# Mutating an antibody against a sulfite reductase subunit

The target is the dissimilatory-type sulfite reductase gamma subunit from Lawsonia intracellularis.

Target sequence: MAEVIYKGKNFEVDEDGFLLNFENWGPEWVDYVKESEGISEVTDAHRKIIEFLQDYYKKNGIAPMVRIISKNTGYKLKEIYEFFPSGPGKGACRMAGLPKPTGCV

Starting Fv, with heavy chain (HC) and light chain (LC) each numbered sequentially: VH: QVQLQESGPGLVKPSETLSLTCTVSGGSISLRHPFWTWIRQSPGKGLEWIGHIGFNENTVYNPSLKSRLTISIDTSKTQFSLKLSSVTAADTAIYYCVRENYKDDTAIWGQGTMVTVSS VL: DIQMTQSPSSLSASVGDRVTITCQASQDIDDDLNWYQQKPGKAPKLLIYDATKLQTGVPSRFSGSGSGTDFTFTISSLQPEDIATYFCQHTYTEIKAFGGGTKVEIK

Predicted starting complex, target first:
Amino acid sequence: MAEVIYKGKNFEVDEDGFLLNFENWGPEWVDYVKESEGISEVTDAHRKIIEFLQDYYKKNGIAPMVRIISKNTGYKLKEIYEFFPSGPGKGACRMAGLPKPTGCV
Amino acid sequence: QVQLQESGPGLVKPSETLSLTCTVSGGSISLRHPFWTWIRQSPGKGLEWIGHIGFNENTVYNPSLKSRLTISIDTSKTQFSLKLSSVTAADTAIYYCVRENYKDDTAIWGQGTMVTVSS
Amino acid sequence: DIQMTQSPSSLSASVGDRVTITCQASQDIDDDLNWYQQKPGKAPKLLIYDATKLQTGVPSRFSGSGSGTDFTFTISSLQPEDIATYFCQHTYTEIKAFGGGTKVEIK
């Protein structure tokens, strides 16, 4: 367990930087991950993916596979990597406040 | 112009660890877009994608190799590496390092290096 | 996982012949398929991406078609320099896979 302090707000994270307590997810967490990913702007495309990930996780208890993300959002894997340079797991799931995905992403 | 060159021992004994390095010249390795990829080719199995390392050291491994595989990157040396533990004769192959760039749909391949696993 | 079945494994054709190679994916991969050319002693070279799109600098005699599970690679008029092994590769998931290859020879 580690801590991230960003603009006065404290986040508990796992060893790979994933948020441990979803209750702490919000605009500051999104902004923190945006900067760590080198994203200049969080767009509607980013928010669409984040919302899908959160809704899917709430319903299923696990993160979706990439092909499920693509099918439901309309974005191909290549586009997901353009939006989230660290990919659908370390990039998108982390920004969405989900725990570290296990197995396939 | 970016160039990739594989280096490492050409002969590895069974049960030991295969260790290869890819040196990147003529460009930067500290980029958000490229996947730094390993691919191998054997007479029996053809081309096999091994895995890649990307931005923030995001790694993706072929499930068939995952338990024995480590891919890492050293941006200060402009290098990325492959370690495959507990090798057998089935790991005998030509190993290629590849820069894949999703942003402009390009791939730059190294020349390949032959690795033989033999007693 | 997604398996790529490529056929034929080898073929011989005359200069000027039309050559056709096929790949079948074990499941729907949309158009996320690449075609590579590998000449003896060389690394593979990307010819076609996204099933149909010609990579920069690749001669127009090379083409690709298909989507879903069935894909075709065509050389409209075989040239001596086209002697090579050709591979398909899916890029539908983060885990990539290649077809078994097709060796093309001049008879």

All structures and effects on binding described here are computed predictions, not measurements.

## HC Phe35Leu

Q: What happens when CDR-H1 trades a ring for a branched side chain?

A: The candidate is predicted to bind more tightly and becomes the incumbent, the best design so far. Both residues pack against the target's helical Tyr81. Leucine may simply fit better, though the contacts do not show why.

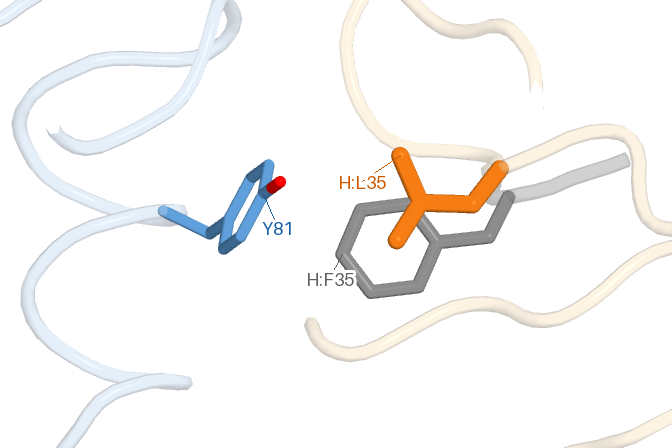
HC Phe35Leu beside Tyr81, with the old side chain gray, the new one orange and target residues blue. Here and below, any dashes link polar atoms that lie close in one sampled model; the text follows the consensus of the predictions, so the two can differ.

## HC Asn56Tyr + LC Thr93Val

Q: How do a larger CDR-H2 residue and a less polar CDR-L3 residue fare?

A: Predicted binding is far weaker, so the incumbent stays. HC Asn56 hydrogen-bonds to target Ser36, Ser86 and Lys90, while LC Thr93 only grazes the target. Tyrosine may crowd that polar site, but the candidate cannot be placed reliably and neither mutation is isolated.

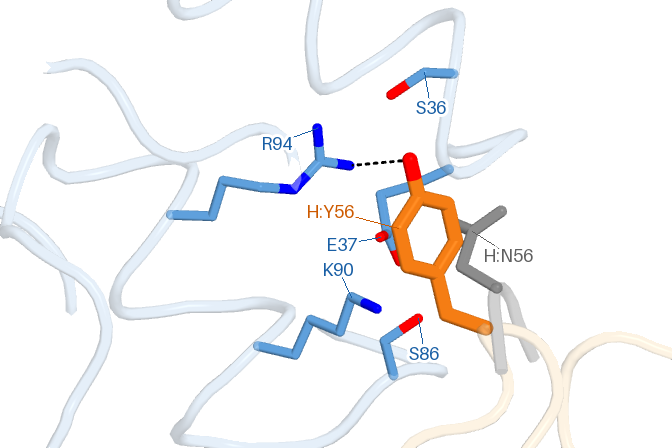
HC Asn56Tyr with target Ser36, Glu37, Ser86 and Lys90.

## HC Arg32Ser + LC Glu94Phe

Q: What follows from replacing two charged residues?

A: The predicted effect is strongly negative, and the pair is dropped. In the incumbent, HC Arg32 hydrogen-bonds to the target's Gly38 backbone, and LC Glu94 to target Tyr81. Serine may be too short, and phenylalanine cannot make such a bond, but without a trustworthy model this remains conjecture.

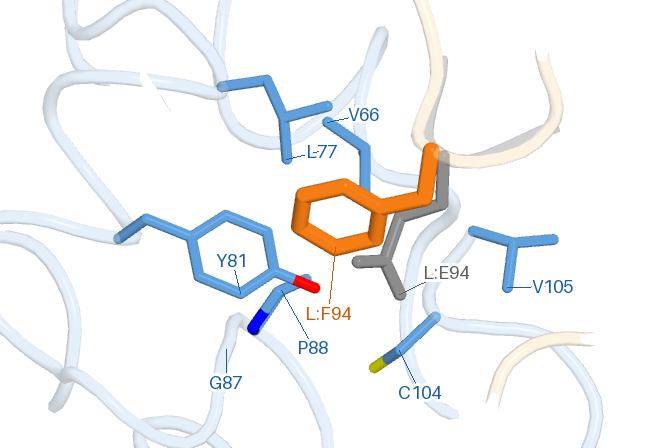
LC Glu94Phe laid onto the earlier pose, near target Leu77, Tyr81 and Pro88.

## HC Tyr102Trp

Q: What does a bigger ring do in CDR-H3?

A: Predicted binding is about the same, and tyrosine stays. Tryptophan packs against target Tyr81 and Glu82 instead of Lys78 and Tyr81, apparently exchanging one contact for another.

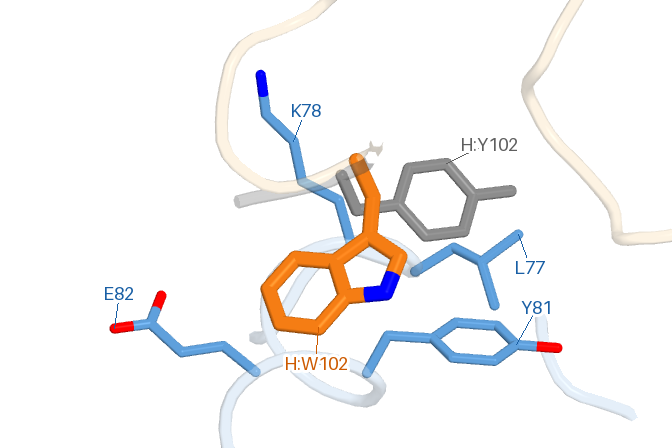
HC Tyr102Trp with target Lys78, Tyr81 and Glu82.

## HC Tyr102Phe + LC Gln27Trp

Q: And if that tyrosine loses its hydroxyl while CDR-L1 gains a ring?

A: This candidate is predicted to bind better and becomes the incumbent. HC Phe102 adds target Leu77 to its contacts, a natural partner for a nonpolar ring. LC Trp27 lies against target Arg67, which glutamine hardly reaches. Elsewhere, LC Asp30 gains a salt bridge to target Lys76, and HC Arg32 a hydrogen bond to the Glu37 backbone. Either mutation could be responsible.

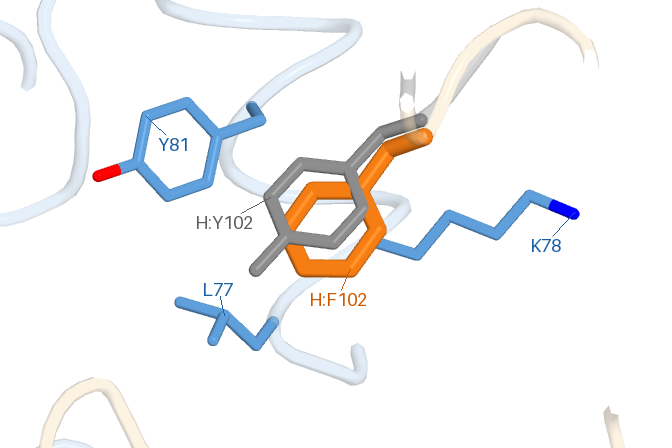
HC Tyr102Phe with target Leu77, Lys78 and Tyr81.

## HC His52Lys + HC Phe55Tyr

Q: How does CDR-H2 take an added charge and an added hydroxyl?

A: The candidate is predicted to bind much more weakly and is set aside. Lysine loses histidine's hydrogen bond to target Tyr81, and HC Tyr55 keeps target Pro85 but loses Glu37. The antibody shifts, undoing HC Arg32's backbone bonds and bringing HC Lys66 and HC Lys103 near positive target residues, which may repel them.

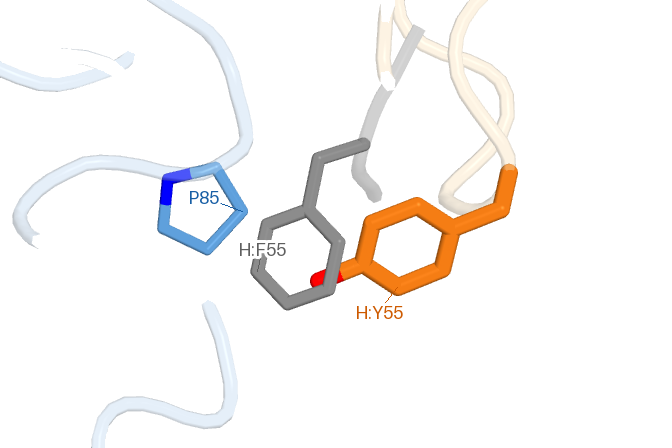
HC Phe55Tyr near target Pro85, with the old binder laid onto the new pose.

## HC Phe102Glu + LC Asp32Gln

Q: What if CDR-H3 gains an acid and CDR-L1 loses one?

A: Predicted binding is far weaker, leaving the incumbent in place. HC Glu102 retains target Tyr81 but loses Leu77 and Lys78. LC Gln32, being neutral, gives up the salt bridge to target Lys76, and the pose moves. Both losses plausibly matter.

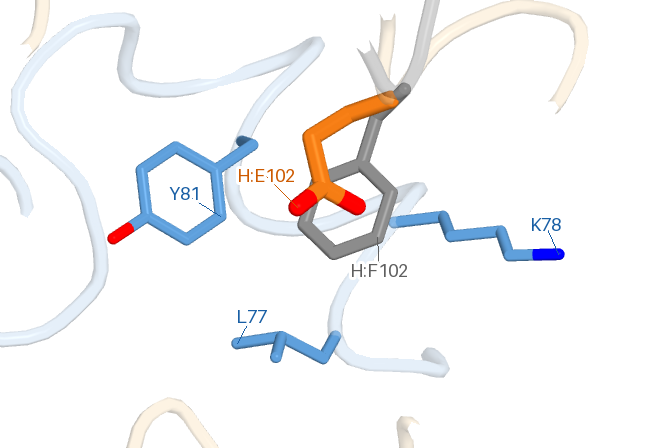
HC Phe102Glu with target Leu77, Lys78 and Tyr81.

## HC Phe55Ser + LC Asp32Asn

Q: How do small, neutral polar residues serve at these sites?

A: The predicted effect is strongly negative, so neither is kept. HC Ser55 forms hydrogen bonds with target Pro85 and Ser86 but loses the ring's packing against Glu37. Both LC Asn32 and LC Asp30 lack the former salt bridges to target Lys76, although LC Asp50 picks one up. The new bonds apparently fail to cover the losses.

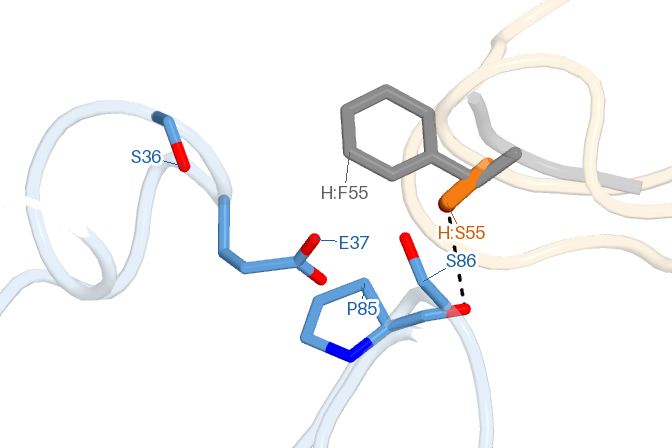
HC Phe55Ser with target Glu37, Pro85 and Ser86.

## HC Asn56His + HC Val60Glu

Q: What comes of histidine and glutamate in CDR-H2?

A: Predicted binding hardly changes, and the incumbent stays. Like asparagine, histidine can donate and accept hydrogen bonds: it keeps those to target Glu37 and Lys90 and exchanges Ser86 for the Ser36 backbone. HC position 60 makes no lasting target contact either way.

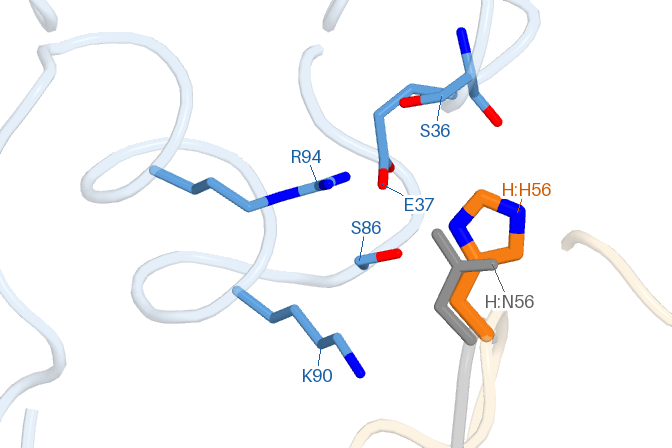
HC Asn56His with target Ser36, Glu37, Ser86 and Lys90.

## HC Phe102Tyr + LC Tyr92Phe

Q: What if one ring regains a hydroxyl and another loses one?

A: The candidate is predicted to bind worse and is dropped. HC Tyr102 hydrogen-bonds to the target's Tyr81 backbone and touches Glu82, but leaves Leu77. LC position 92 rests against target Arg67 with either ring. This hints that reaching Leu77 helps, though the LC mutation could contribute.

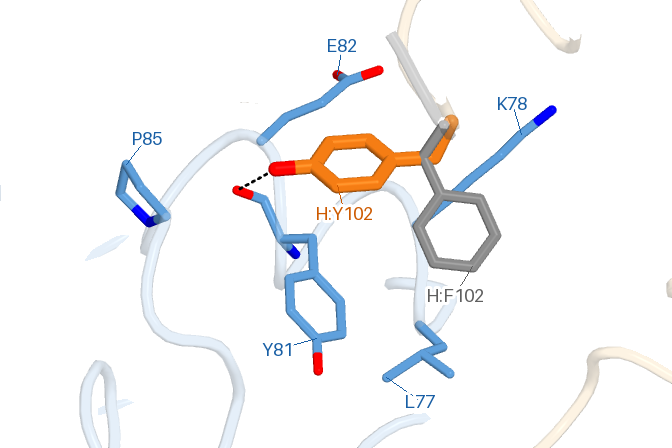
HC Phe102Tyr with target Leu77, Lys78, Tyr81 and Glu82.

## HC Leu35Arg

Q: What does a positive charge do at this CDR-H1 position?

A: Predicted binding is weaker, so leucine remains. Arginine still packs against target Tyr81, and HC Lys103 even gains a salt bridge to target Glu82. The contacts do not explain the decline; partly burying a charge may be the cost.

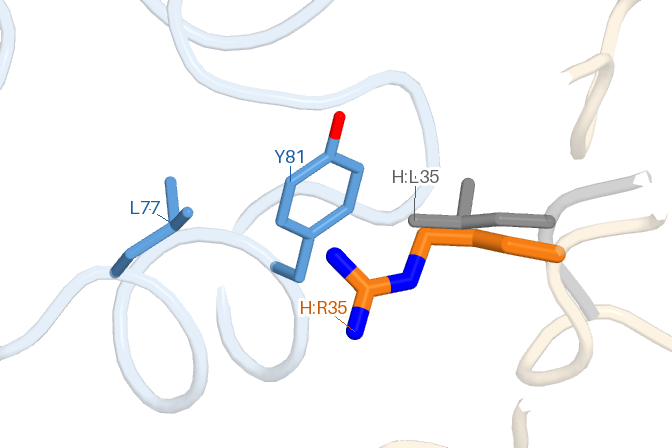
HC Leu35Arg with target Leu77 and Tyr81.

## HC Asn56Met + HC Val60Gly

Q: How do methionine and glycine fare in CDR-H2?

A: The pair is predicted to bind far worse and is discarded. Methionine keeps the backbone bond to target Lys90 and packs against Ser36 and Glu37, but loses the hydrogen bonds to Glu37 and Ser86. HC His52 also loses its bond to target Tyr81. The site seems to need a compact polar residue, though glycine, with no steady target contact, might loosen the loop.

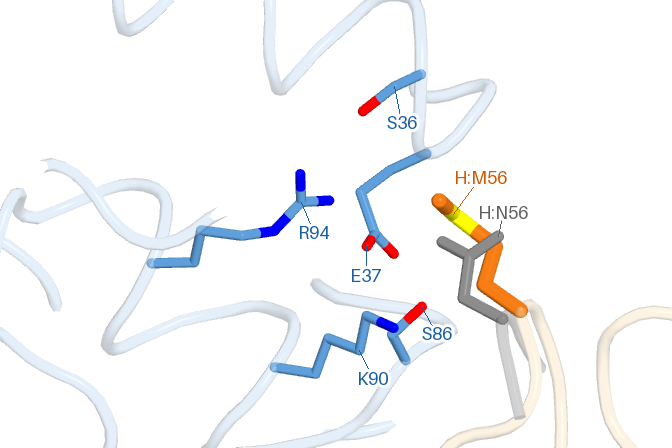
HC Asn56Met with target Ser36, Glu37, Ser86 and Lys90.

## HC Phe55Tyr

Q: What does this mutation do alone?

A: The predicted effect is roughly neutral, and phenylalanine stays. Either ring packs against target Glu37 and Pro85. Tyrosine adds a backbone bond to target Ser86, while HC Arg32 loses one to Glu37. This points to HC His52Lys, alone or in combination, as the earlier pair's problem.

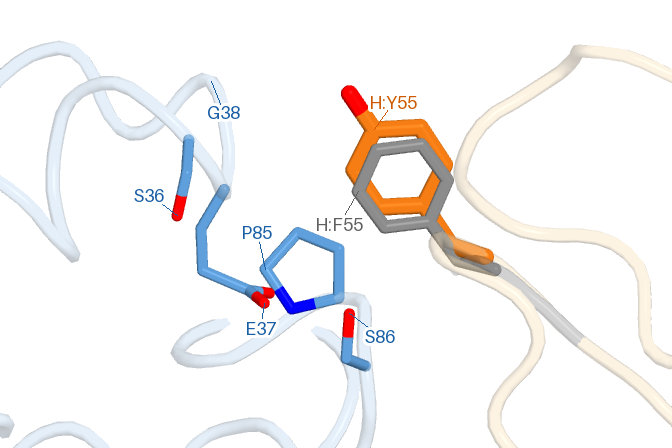
HC Phe55Tyr with target Glu37, Pro85 and Ser86.

## HC Leu31Gly + HC Arg32Lys

Q: What happens when two CDR-H1 neighbours become smaller?

A: The candidate is predicted to bind more tightly and takes over as incumbent. Lysine keeps the hydrogen bond to the target's Gly38 backbone and the packing on Pro85, but drops the Glu37 bond and the packing on Gly38. HC position 31 has no stable contact before or after. Fewer contacts cannot explain the gain; glycine may let the loop settle differently.

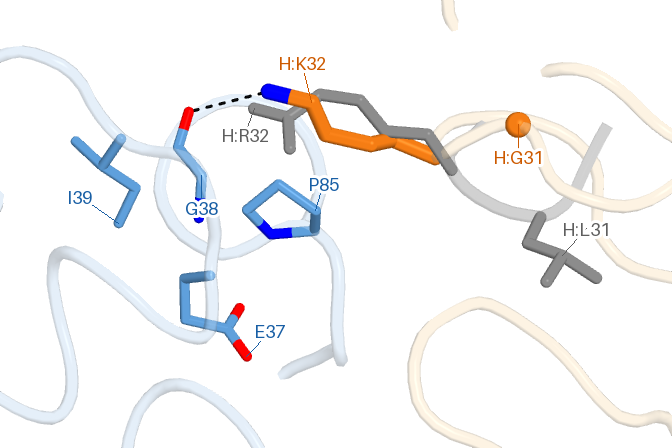
HC Leu31Gly + HC Arg32Lys with target Glu37, Gly38 and Pro85.

## LC Glu94Val

Q: How does valine compare with glutamate in CDR-L3?

A: It is predicted to bind more weakly, so glutamate stays. Valine still touches target Leu77, Pro88 and Val105, but loses all contact with Tyr81 and the backbone bond to Val105. HC Asn58 also loses its bond to Tyr81. Glutamate's reach and polar tip probably both help.

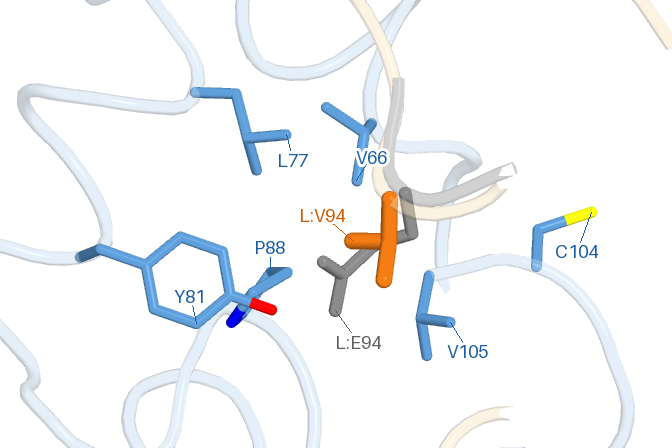
LC Glu94Val with target Leu77, Tyr81, Pro88 and Val105.

## HC Asn58Gln + LC Glu94Val

Q: And if that valine comes with a longer amide in CDR-H2?

A: Predicted binding is far weaker than the incumbent's, and the pair is dropped. Glutamine packs against target Ser86 and Lys90 without asparagine's hydrogen bonds to Tyr81 and Ser86. Valine touches only target Leu77 and Tyr81, and HC His52 loses its Tyr81 bond too. The decline exceeds that of valine alone, suggesting that the extra length disturbs this network.

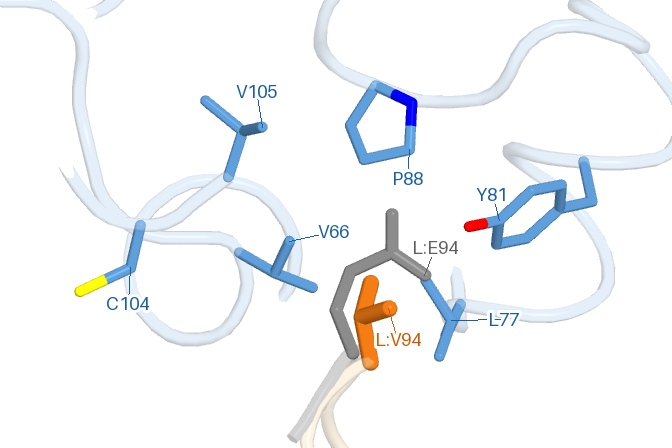
LC Glu94Val with target Leu77, Tyr81, Pro88 and Val105.

## What the target wants

The best design carries HC Leu31Gly + HC Arg32Lys + HC Phe35Leu + HC Tyr102Phe + LC Gln27Trp. It is predicted to bind far better than the start, with a confidently modelled interface.

Final sequence: VH: QVQLQESGPGLVKPSETLSLTCTVSGGSISGKHPLWTWIRQSPGKGLEWIGHIGFNENTVYNPSLKSRLTISIDTSKTQFSLKLSSVTAADTAIYYCVRENFKDDTAIWGQGTMVTVSS VL: DIQMTQSPSSLSASVGDRVTITCQASWDIDDDLNWYQQKPGKAPKLLIYDATKLQTGVPSRFSGSGSGTDFTFTISSLQPEDIATYFCQHTYTEIKAFGGGTKVEIK

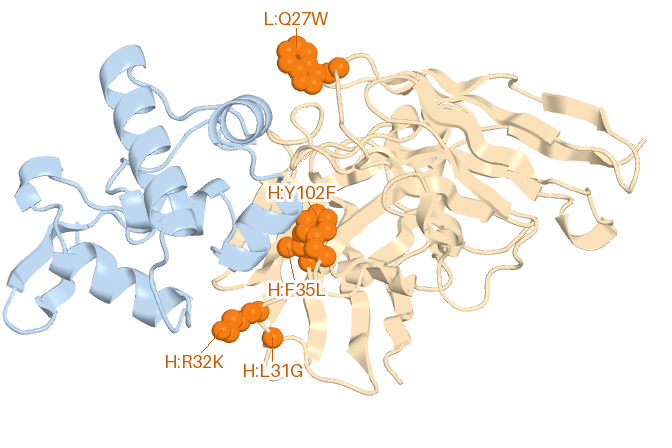
The final complex, with the target pale blue, the binder pale orange and side chains that differ from the start as orange spheres.

The predictions favor surrounding target Tyr81 with nonpolar packing from HC Leu35 and HC Phe102, and hydrogen bonds from HC His52, HC Asn58 and LC Glu94. They favor acids opposite the target's lysines: LC Asp30, Asp31 and Asp32 for Lys76, and HC Asp105 and LC Asp50 for Lys78.

Along the target's Ser36 to Gly38 stretch and its Pro85 and Ser86 loop, they favor a long basic residue at HC 32, a ring at HC 55, and asparagine or histidine at HC 56. Rings at LC 27 and LC 92 cover target Arg67.

They argue against arginine at HC 35 and valine at LC 94. On the less certain evidence of paired mutations, they also disfavor new charges at HC 52 or HC 102, tyrosine or methionine at HC 56, a longer amide at HC 58, and neutralizing LC Asp32.